Scientist: The surface this nanobody covers on endoribonuclease YbeY, from Candidatus Amesbacteria, takes in several strands, part of a helix and nearby loops, mixing hydrophobic side chains with charged ones.

The target sequence is: MINTVIINELGYKVDRDGLLAAVEETIRSKGVKERTEIVISLVDEAEMKKLHKQYMETDETTDVLSFPLEFDRVYPDGITRLGDIAVCVPVAERQARENGRSIQEEINFLVRHGAMHLLGVHHE

The starting binder is: QLQLVESGGGLVQAGGSMRLSCAASRNVGFYLMGWHRQAPGKQRELVAKIGVFSTVYADSVKGRFTISRDNTKNTVYLQMNSLKVEDTAVYYCAAKRYGEREAYWGQGTQVTVSS

Backbone model:
């Protein structure tokens, strides 16, 4: 079972079922079979710049950031919480225009990218 | 080097409430923060963690415990309500900076729930 939590406090127009499908496809593509949870927050440029500065020590605005939630870099039995993803919707809107695709397609692409990054967390 | 100091533990009757605090020696806004616990004879287990947007709770404490943070005080809290004898453990604060491999751990604070 894959639980995707979407935080959209600014009220961006987004196809939630599309986001859920994009996450599920990504998680399944990596053979993850245990119960998982992922959190996605849709943010503006100001919030993304703040997050980038606070967590990455640069003050750039970017399209997507991911924040792993594992202390020991292994998945515990039960629910595996992969982490938090921030998607900057204004950046995604600009990239959609540049890439010739819909805003929803671009957001889905960024969510897949963020999920792949979380799944790539090294296990030792 | 980040140092974590837990406080607020002690003895409490079942059904009661208690709040643990974890004071950090520096700004922890860059960190995944969490609480773990270790009961006698058991392995240390996750109790709660708080990330950038999300909070995570062990099933055994969900609905009874609340993790929160106050970055202006460099402090993480664990509010524990409806305590059970099974909650008796040493509670450890943990912090892991995003991008680093190893977590920092406090020395722990004892919580004892009497029936």

Colleague: The structures and binding effects are all computed, and none of these binders has been made or assayed. Numbering runs sequentially along each chain, with no antibody scheme. Each variant is built on, and compared with, the incumbent, the best design so far.

Scientist: I'm deciding whether to order the variant with G51→S, F53→S, A94→L and R101→Q. Does it bind better or worse than the start?

Colleague: Worse; predicted binding drops, so the start stays. In the binder's CDR2, F53 lies against target I7, S41, L51, D84 and A86, while CDR3's A94 touches target F71. The variant cannot be placed reliably. Losing the aromatic ring is a plausible cause, though any of these mutations could contribute.

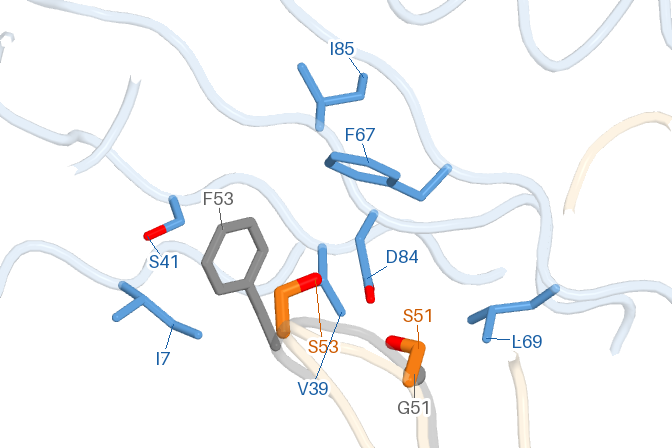
F53→S and G51→S are overlaid on the earlier pose near target I7, S41 and D84, with old side chains gray, new ones orange and target residues blue. The close-ups each come from a single predicted structure, whose polar contacts are dashed; the description keeps to bonds found in a majority of the models.

Scientist: Does the variant with V28→R, F30→P and A103→V lose affinity?

Colleague: No, it gains predicted affinity and becomes the incumbent. In CDR1, R28 forms a salt bridge with target E57 where valine has no lasting contact, and P30 takes over the phenylalanine's packing against target Q54 and Y55. In CDR3, V103 rests on target F71, which alanine only grazes. No single mutation can take the credit.

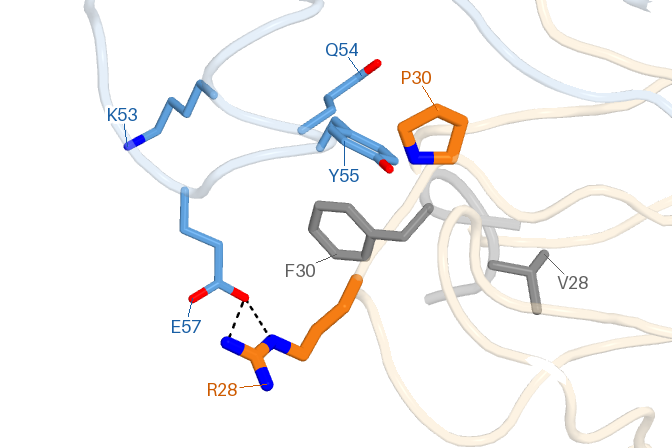
F30→P and V28→R appear beside target Q54, Y55 and E57.

Scientist: If we make R101→S, do we lose affinity?

Colleague: No, modelled affinity is about the same, and the incumbent keeps R101. Serine removes a CDR3 positive charge near target R73, and binder K62 gains a salt bridge with target D77. Both sound helpful, so the flat result suggests that these charge interactions count for little.

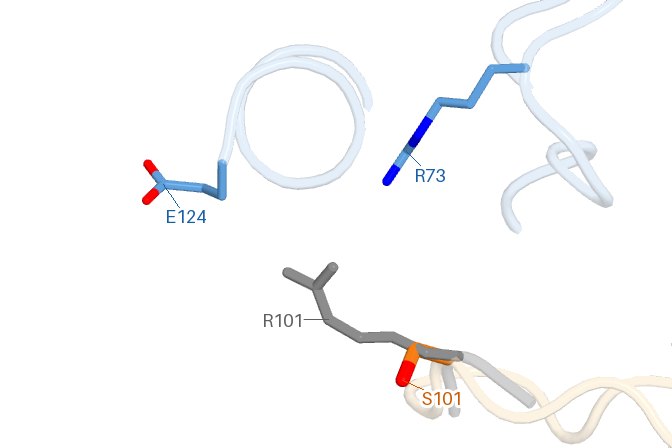
R101→S is shown with target R73 and E124.

Scientist: Is this binder improved by R28→I?

Colleague: It appears not; the prediction hardly changes, and R28 stays. Isoleucine gives up the salt bridge with target E57, and binder F53 loses touch with target I7. That bridge seems dispensable, as can happen when water competes for both charges.

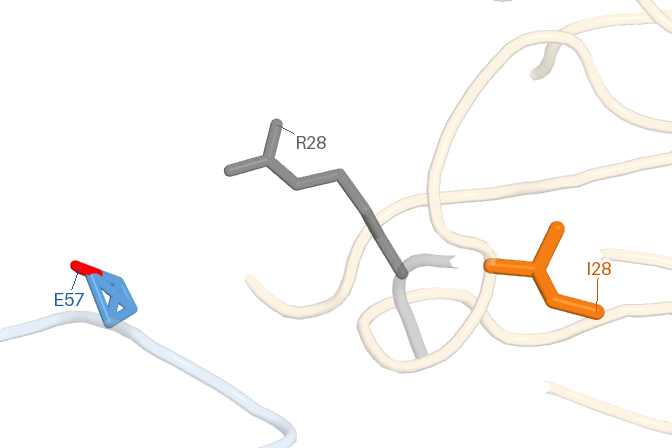
R28→I is shown with target E57.

Scientist: Good or bad for binding: K49→W, V52→Y and R101→I?

Colleague: Very bad, by the prediction, and none is kept. In CDR2, K49 hydrogen-bonds to the backbone of target L69 and leans on target F71, while V52 meets target F67 and makes a backbone hydrogen bond to target D84. No dependable pose emerges for the variant. The large rings may crowd these sites, but their effects aren't separated.

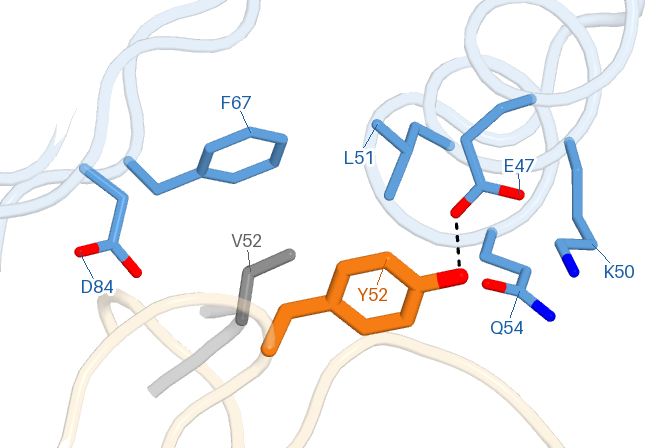
V52→Y appears among target L51, Q54, F67 and D84.

Scientist: Would the F53→D variant bind better or worse than the incumbent?

Colleague: Far worse; predicted binding drops sharply, with no convincing placement, so F53 stays. This mutation isolates the ring that covers target I7, L51 and A86. Aspartate probably both removes hydrophobic packing and brings a negative charge up against target D84.

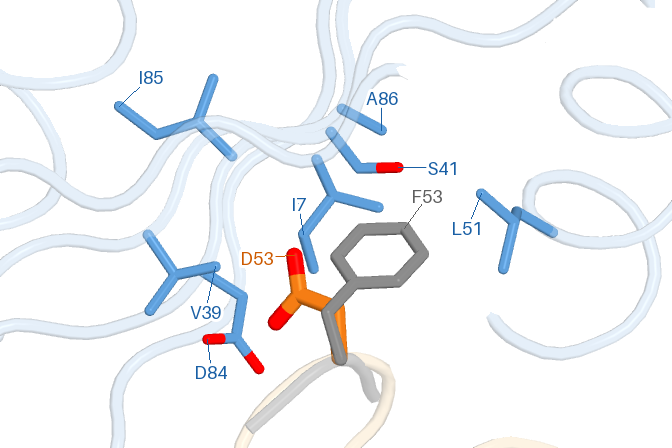
F53→D is overlaid on the earlier pose among target I7, S41, L51, D84 and A86.

Scientist: Does the R28→K variant lose affinity for the target?

Colleague: No, computed affinity is preserved, and the incumbent stands. Lysine keeps the positive charge but only brushes target E57, where arginine forms a salt bridge. As with isoleucine, the bridge looks optional.

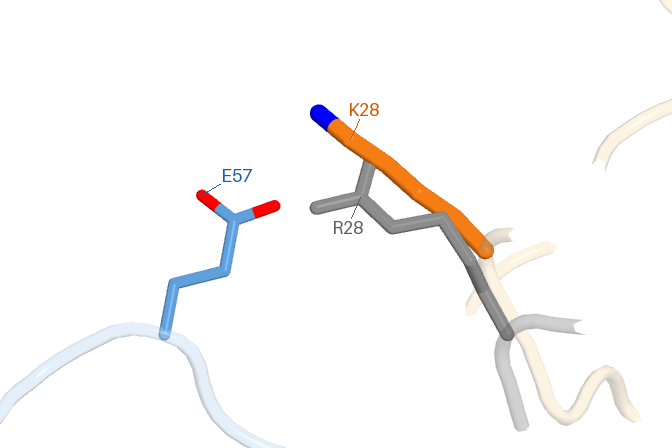
R28→K appears beside target E57.

Scientist: If we make R28→F, G29→E, G51→A and V56→L, do we lose affinity?

Colleague: Yes, predicted affinity falls, so all are dropped. Binder E29 engages target Q54, and L56 reaches target L69 as well as R81, while A51 stays at the edge of contact. But F28 loses the bridge to target E57, and binder K49 and K96 lose their hydrogen bonds to the backbones of target L69 and E70, respectively. Extra packing may not repay a looser hold on that loop.

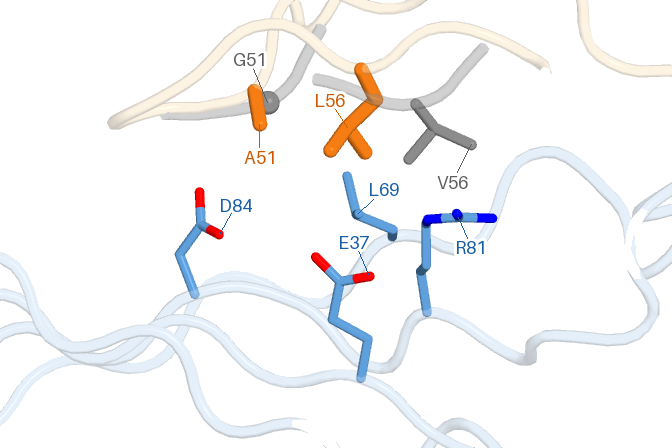
V56→L and G51→A are shown near target L69, R81 and D84.

Scientist: Is the binder improved by R28→N, L32→W, F53→R and S54→K?

Colleague: It appears not; modelled binding worsens greatly, the pose becomes uncertain, and the incumbent stays. Binder L32 normally nestles against target L69, E70 and F71, and binder S54 hydrogen-bonds to target D84. Positive charges might seem suited to that aspartate, but removing the F53 ring could be damaging enough by itself.

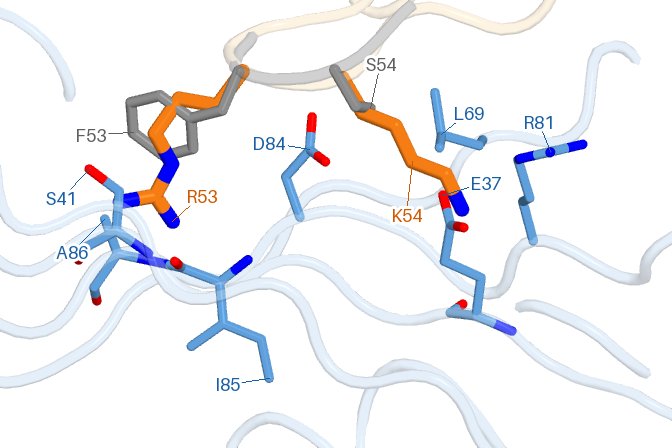
F53→R and S54→K are overlaid on the earlier pose near target E37, S41 and D84.

Scientist: Good or bad for binding: S54→Y?

Colleague: Neither, in the prediction, so S54 remains. Tyrosine still touches target V39 but gives up the hydrogen bond to target D84. Elsewhere, binder R28 and Y31 gain packing against target Y55, while binder K96 and Y98 lose some of their contacts. The gains and losses may cancel.

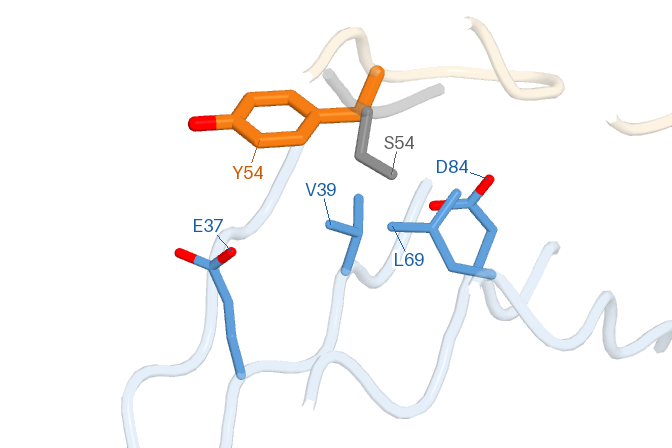
S54→Y appears with target V39, L69 and D84.

Scientist: Suppose I order G99→V, R101→E, E102→G and V103→A together. Is binding better or worse?

Colleague: Better; predicted binding improves, and this is the new incumbent. In CDR3, positions 99 and 102 have no stable target contact before or after, A103 still touches target F71, and position 101 swaps one like-charge neighbor, target R73, for another, E124. The benefit may be indirect: CDR1's Y31 now lies against target Y55 and F67 and hydrogen-bonds to the backbone of target P68, as binder Y98 leaves Y55 and P68. Which mutation drives this is unresolved.

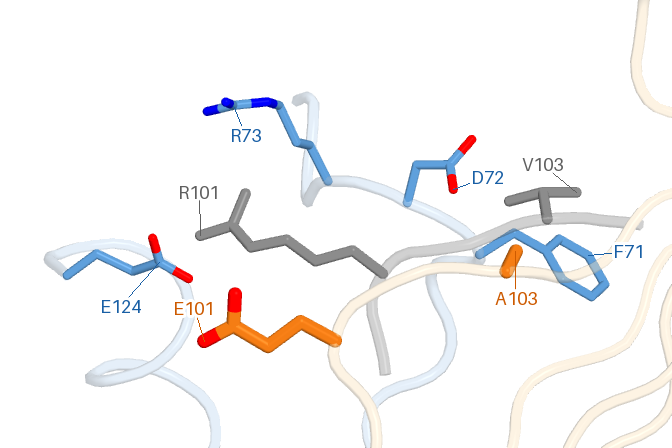
R101→E and V103→A are shown with target F71, R73 and E124.

Scientist: Does the A103→Y variant lose affinity?

Colleague: No, affinity is expected to hold about level, and A103 stays. Tyrosine contacts target E70 in place of F71. Binder K96 loses its hydrogen bond to the E70 backbone, while binder framework residue N71 reaches target Q54. The extra bulk seems only to trade contacts.

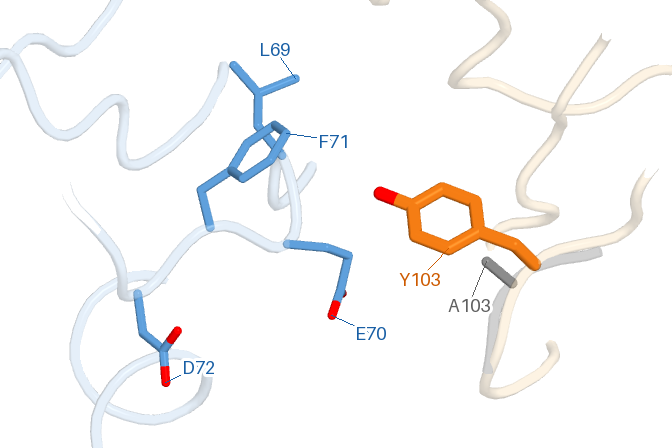
A103→Y appears beside target L69, E70, F71 and D72.

Scientist: If we make K49→I, S54→Y and A103→W, do we lose affinity?

Colleague: Yes, computed affinity falls, and the incumbent holds. Isoleucine loses the lysine's hydrogen bond to target L69, salt bridge with E70 and packing against F71. Binder L32, H36, A94 and position 103 also part from target F71. Binder Y54 trades its bond to target D84 for packing, but that mutation alone is neutral in an earlier background, so I suspect the disrupted loop contacts.

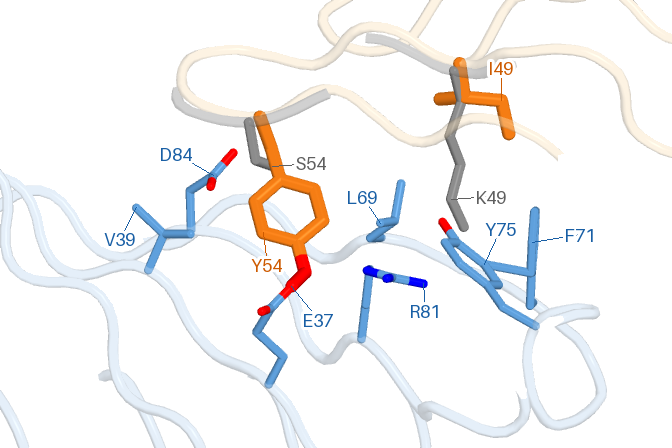
S54→Y and K49→I are shown among target V39, L69, F71, Y75 and D84.

Scientist: Is this binder improved by N27→D, Y31→N, M33→V and S54→G?

Colleague: It appears not; predicted binding is much worse, without a trustworthy pose, and nothing carries forward. Binder N27 and M33 have little or no target contact, whereas Y31 fits against target Y55, F67 and P68. Asparagine probably can't replace that ring, though glycine also removes the hydroxyl that binder S54 offers target D84.

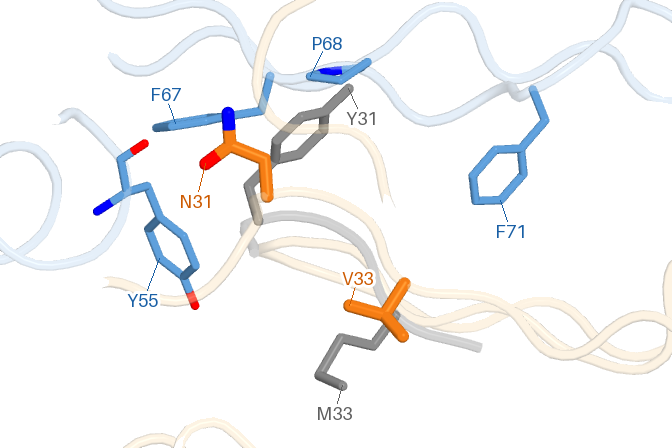
Y31→N and M33→V appear with target Y55, F67, P68 and F71.

Scientist: Good or bad for binding: Y31→R, L32→M and V52→Y?

Colleague: Bad, by a wide predicted margin, so the incumbent stays. The variant has no clear binding geometry. It replaces the binder's ring beside target P68, its leucine against target L69 through F71, and its compact valine against target Y55 and F67. Both Y31 replacement and V52→Y recur in large losses, but neither is isolated.

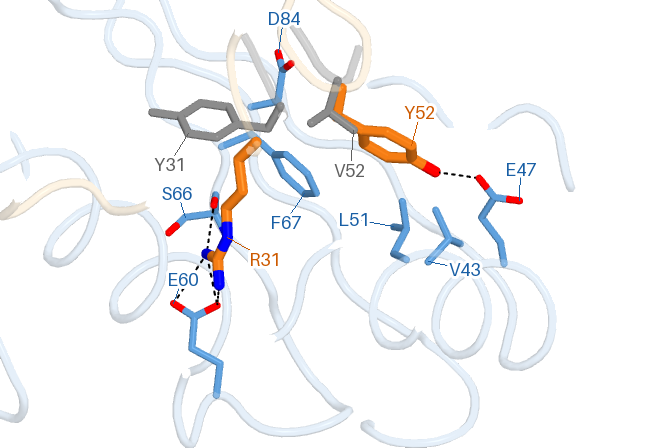
Y31→R and V52→Y are shown near target L51, S66, F67 and D84.

Scientist: I'm considering Y98→F. Does it bind better or worse than the incumbent?

Colleague: Worse; modelled binding drops, and Y98 is kept. This CDR3 tyrosine touches target M56, L65 and F67 and hydrogen-bonds to the backbone of target S66. Phenylalanine, lacking only the hydroxyl, loses that bond and sits against target M56 and E57. The hydroxyl probably helps seat the ring.

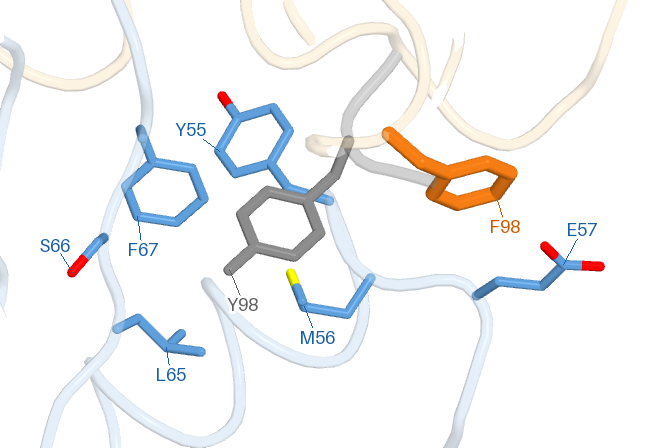
Y98→F appears among target M56, E57, L65, S66 and F67.

Scientist: Does the variant with L32→F, K49→I and F53→N lose affinity?

Colleague: Yes, a great deal of predicted affinity is lost, and it is set aside. Its placement is too uncertain to read contacts. Binder L32 and K49 ordinarily hold the target's L69 through F71 loop, and F53 covers target I7 and A86, so both patches may suffer. A polar replacement for F53 again accompanies a loss.

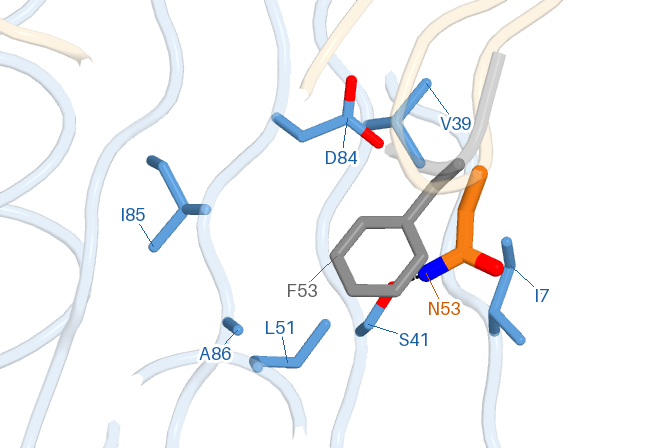
F53→N is shown with target I7, S41, D84 and A86.

Scientist: If we make R28→V, V99→G, E101→R and G102→A, do we lose affinity?

Colleague: Yes, computed affinity falls steeply, and the incumbent remains. These positions at most skim the target before or after, so their own contacts explain little. However, binder Y31 loses its packing with target Y55 and F67 and its bond to P68, while binder Y98 returns to Y55 and P68. Undoing that earlier rearrangement may be the cost.

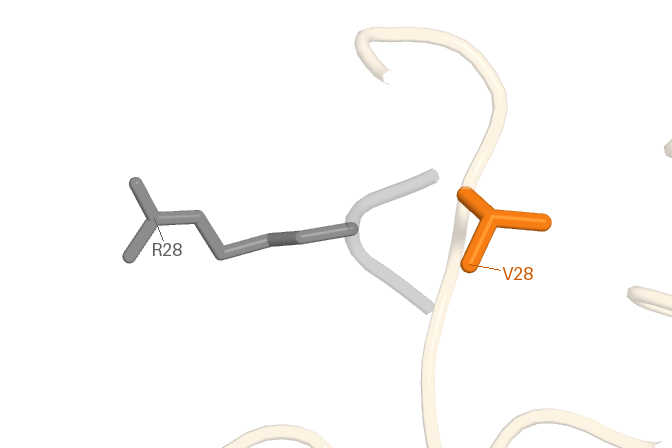
R28→V is shown with the old binder laid onto the new pose and no target residue close enough to draw.

Scientist: Is the binder improved by V99→G alone?

Colleague: It appears so; predicted binding improves, and the mutation is kept. Neither residue holds a target contact, although binder N71 gains packing against target Q54. Glycine may let CDR3 settle more easily, but the contacts don't establish why. It also suggests that the preceding loss depends on the accompanying mutations.

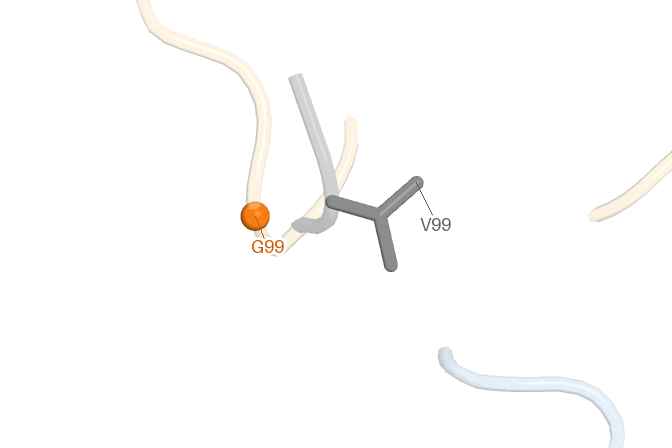
V99→G is shown with no target residue near enough to draw.

Scientist: Which design is best overall?

Colleague: The V99→G variant, which has a confidently modelled interface and is predicted to bind far better than the start. It carries V28→R, F30→P, R101→E and E102→G, with positions 99 and 103 back at their original residues.

Its sequence is: QLQLVESGGGLVQAGGSMRLSCAASRNRGPYLMGWHRQAPGKQRELVAKIGVFSTVYADSVKGRFTISRDNTKNTVYLQMNSLKVEDTAVYYCAAKRYGEEGAYWGQGTQVTVSS

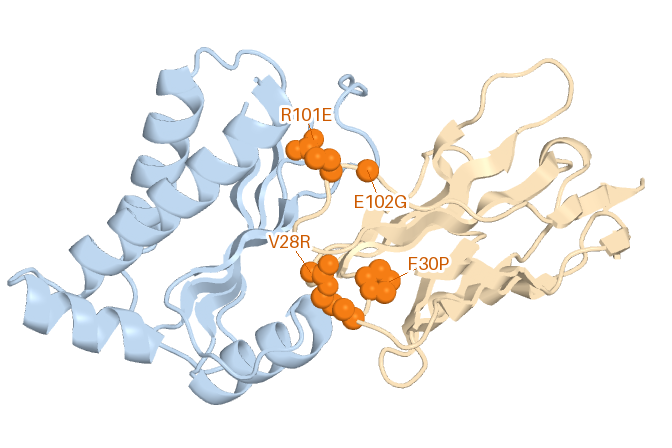
The whole final complex shows the target in pale blue, the binder in pale orange and side chains that differ from the start as orange spheres.

Scientist: So what does this target want from a binder?

Colleague: The predictions favor phenylalanine at binder position 53, over target I7 and A86, and tyrosine at 98, beside target M56 and F67. Single mutations support both. Grouped mutations suggest keeping binder Y31 against target Y55, F67 and P68, a compact valine at 52, and binder L32, K49 and K96 on the target's L69 through F71 loop, where the lysines bond to the backbone.

They also favor binder E101 and G102 together, perhaps for loop shape, with glycine at 99. Binder positions 28, 54 and 103 tolerate some substitutions. They disfavor polar or charged residues at 53, removing the hydroxyl at 98, and combinations that replace Y31 or K49 or enlarge V52.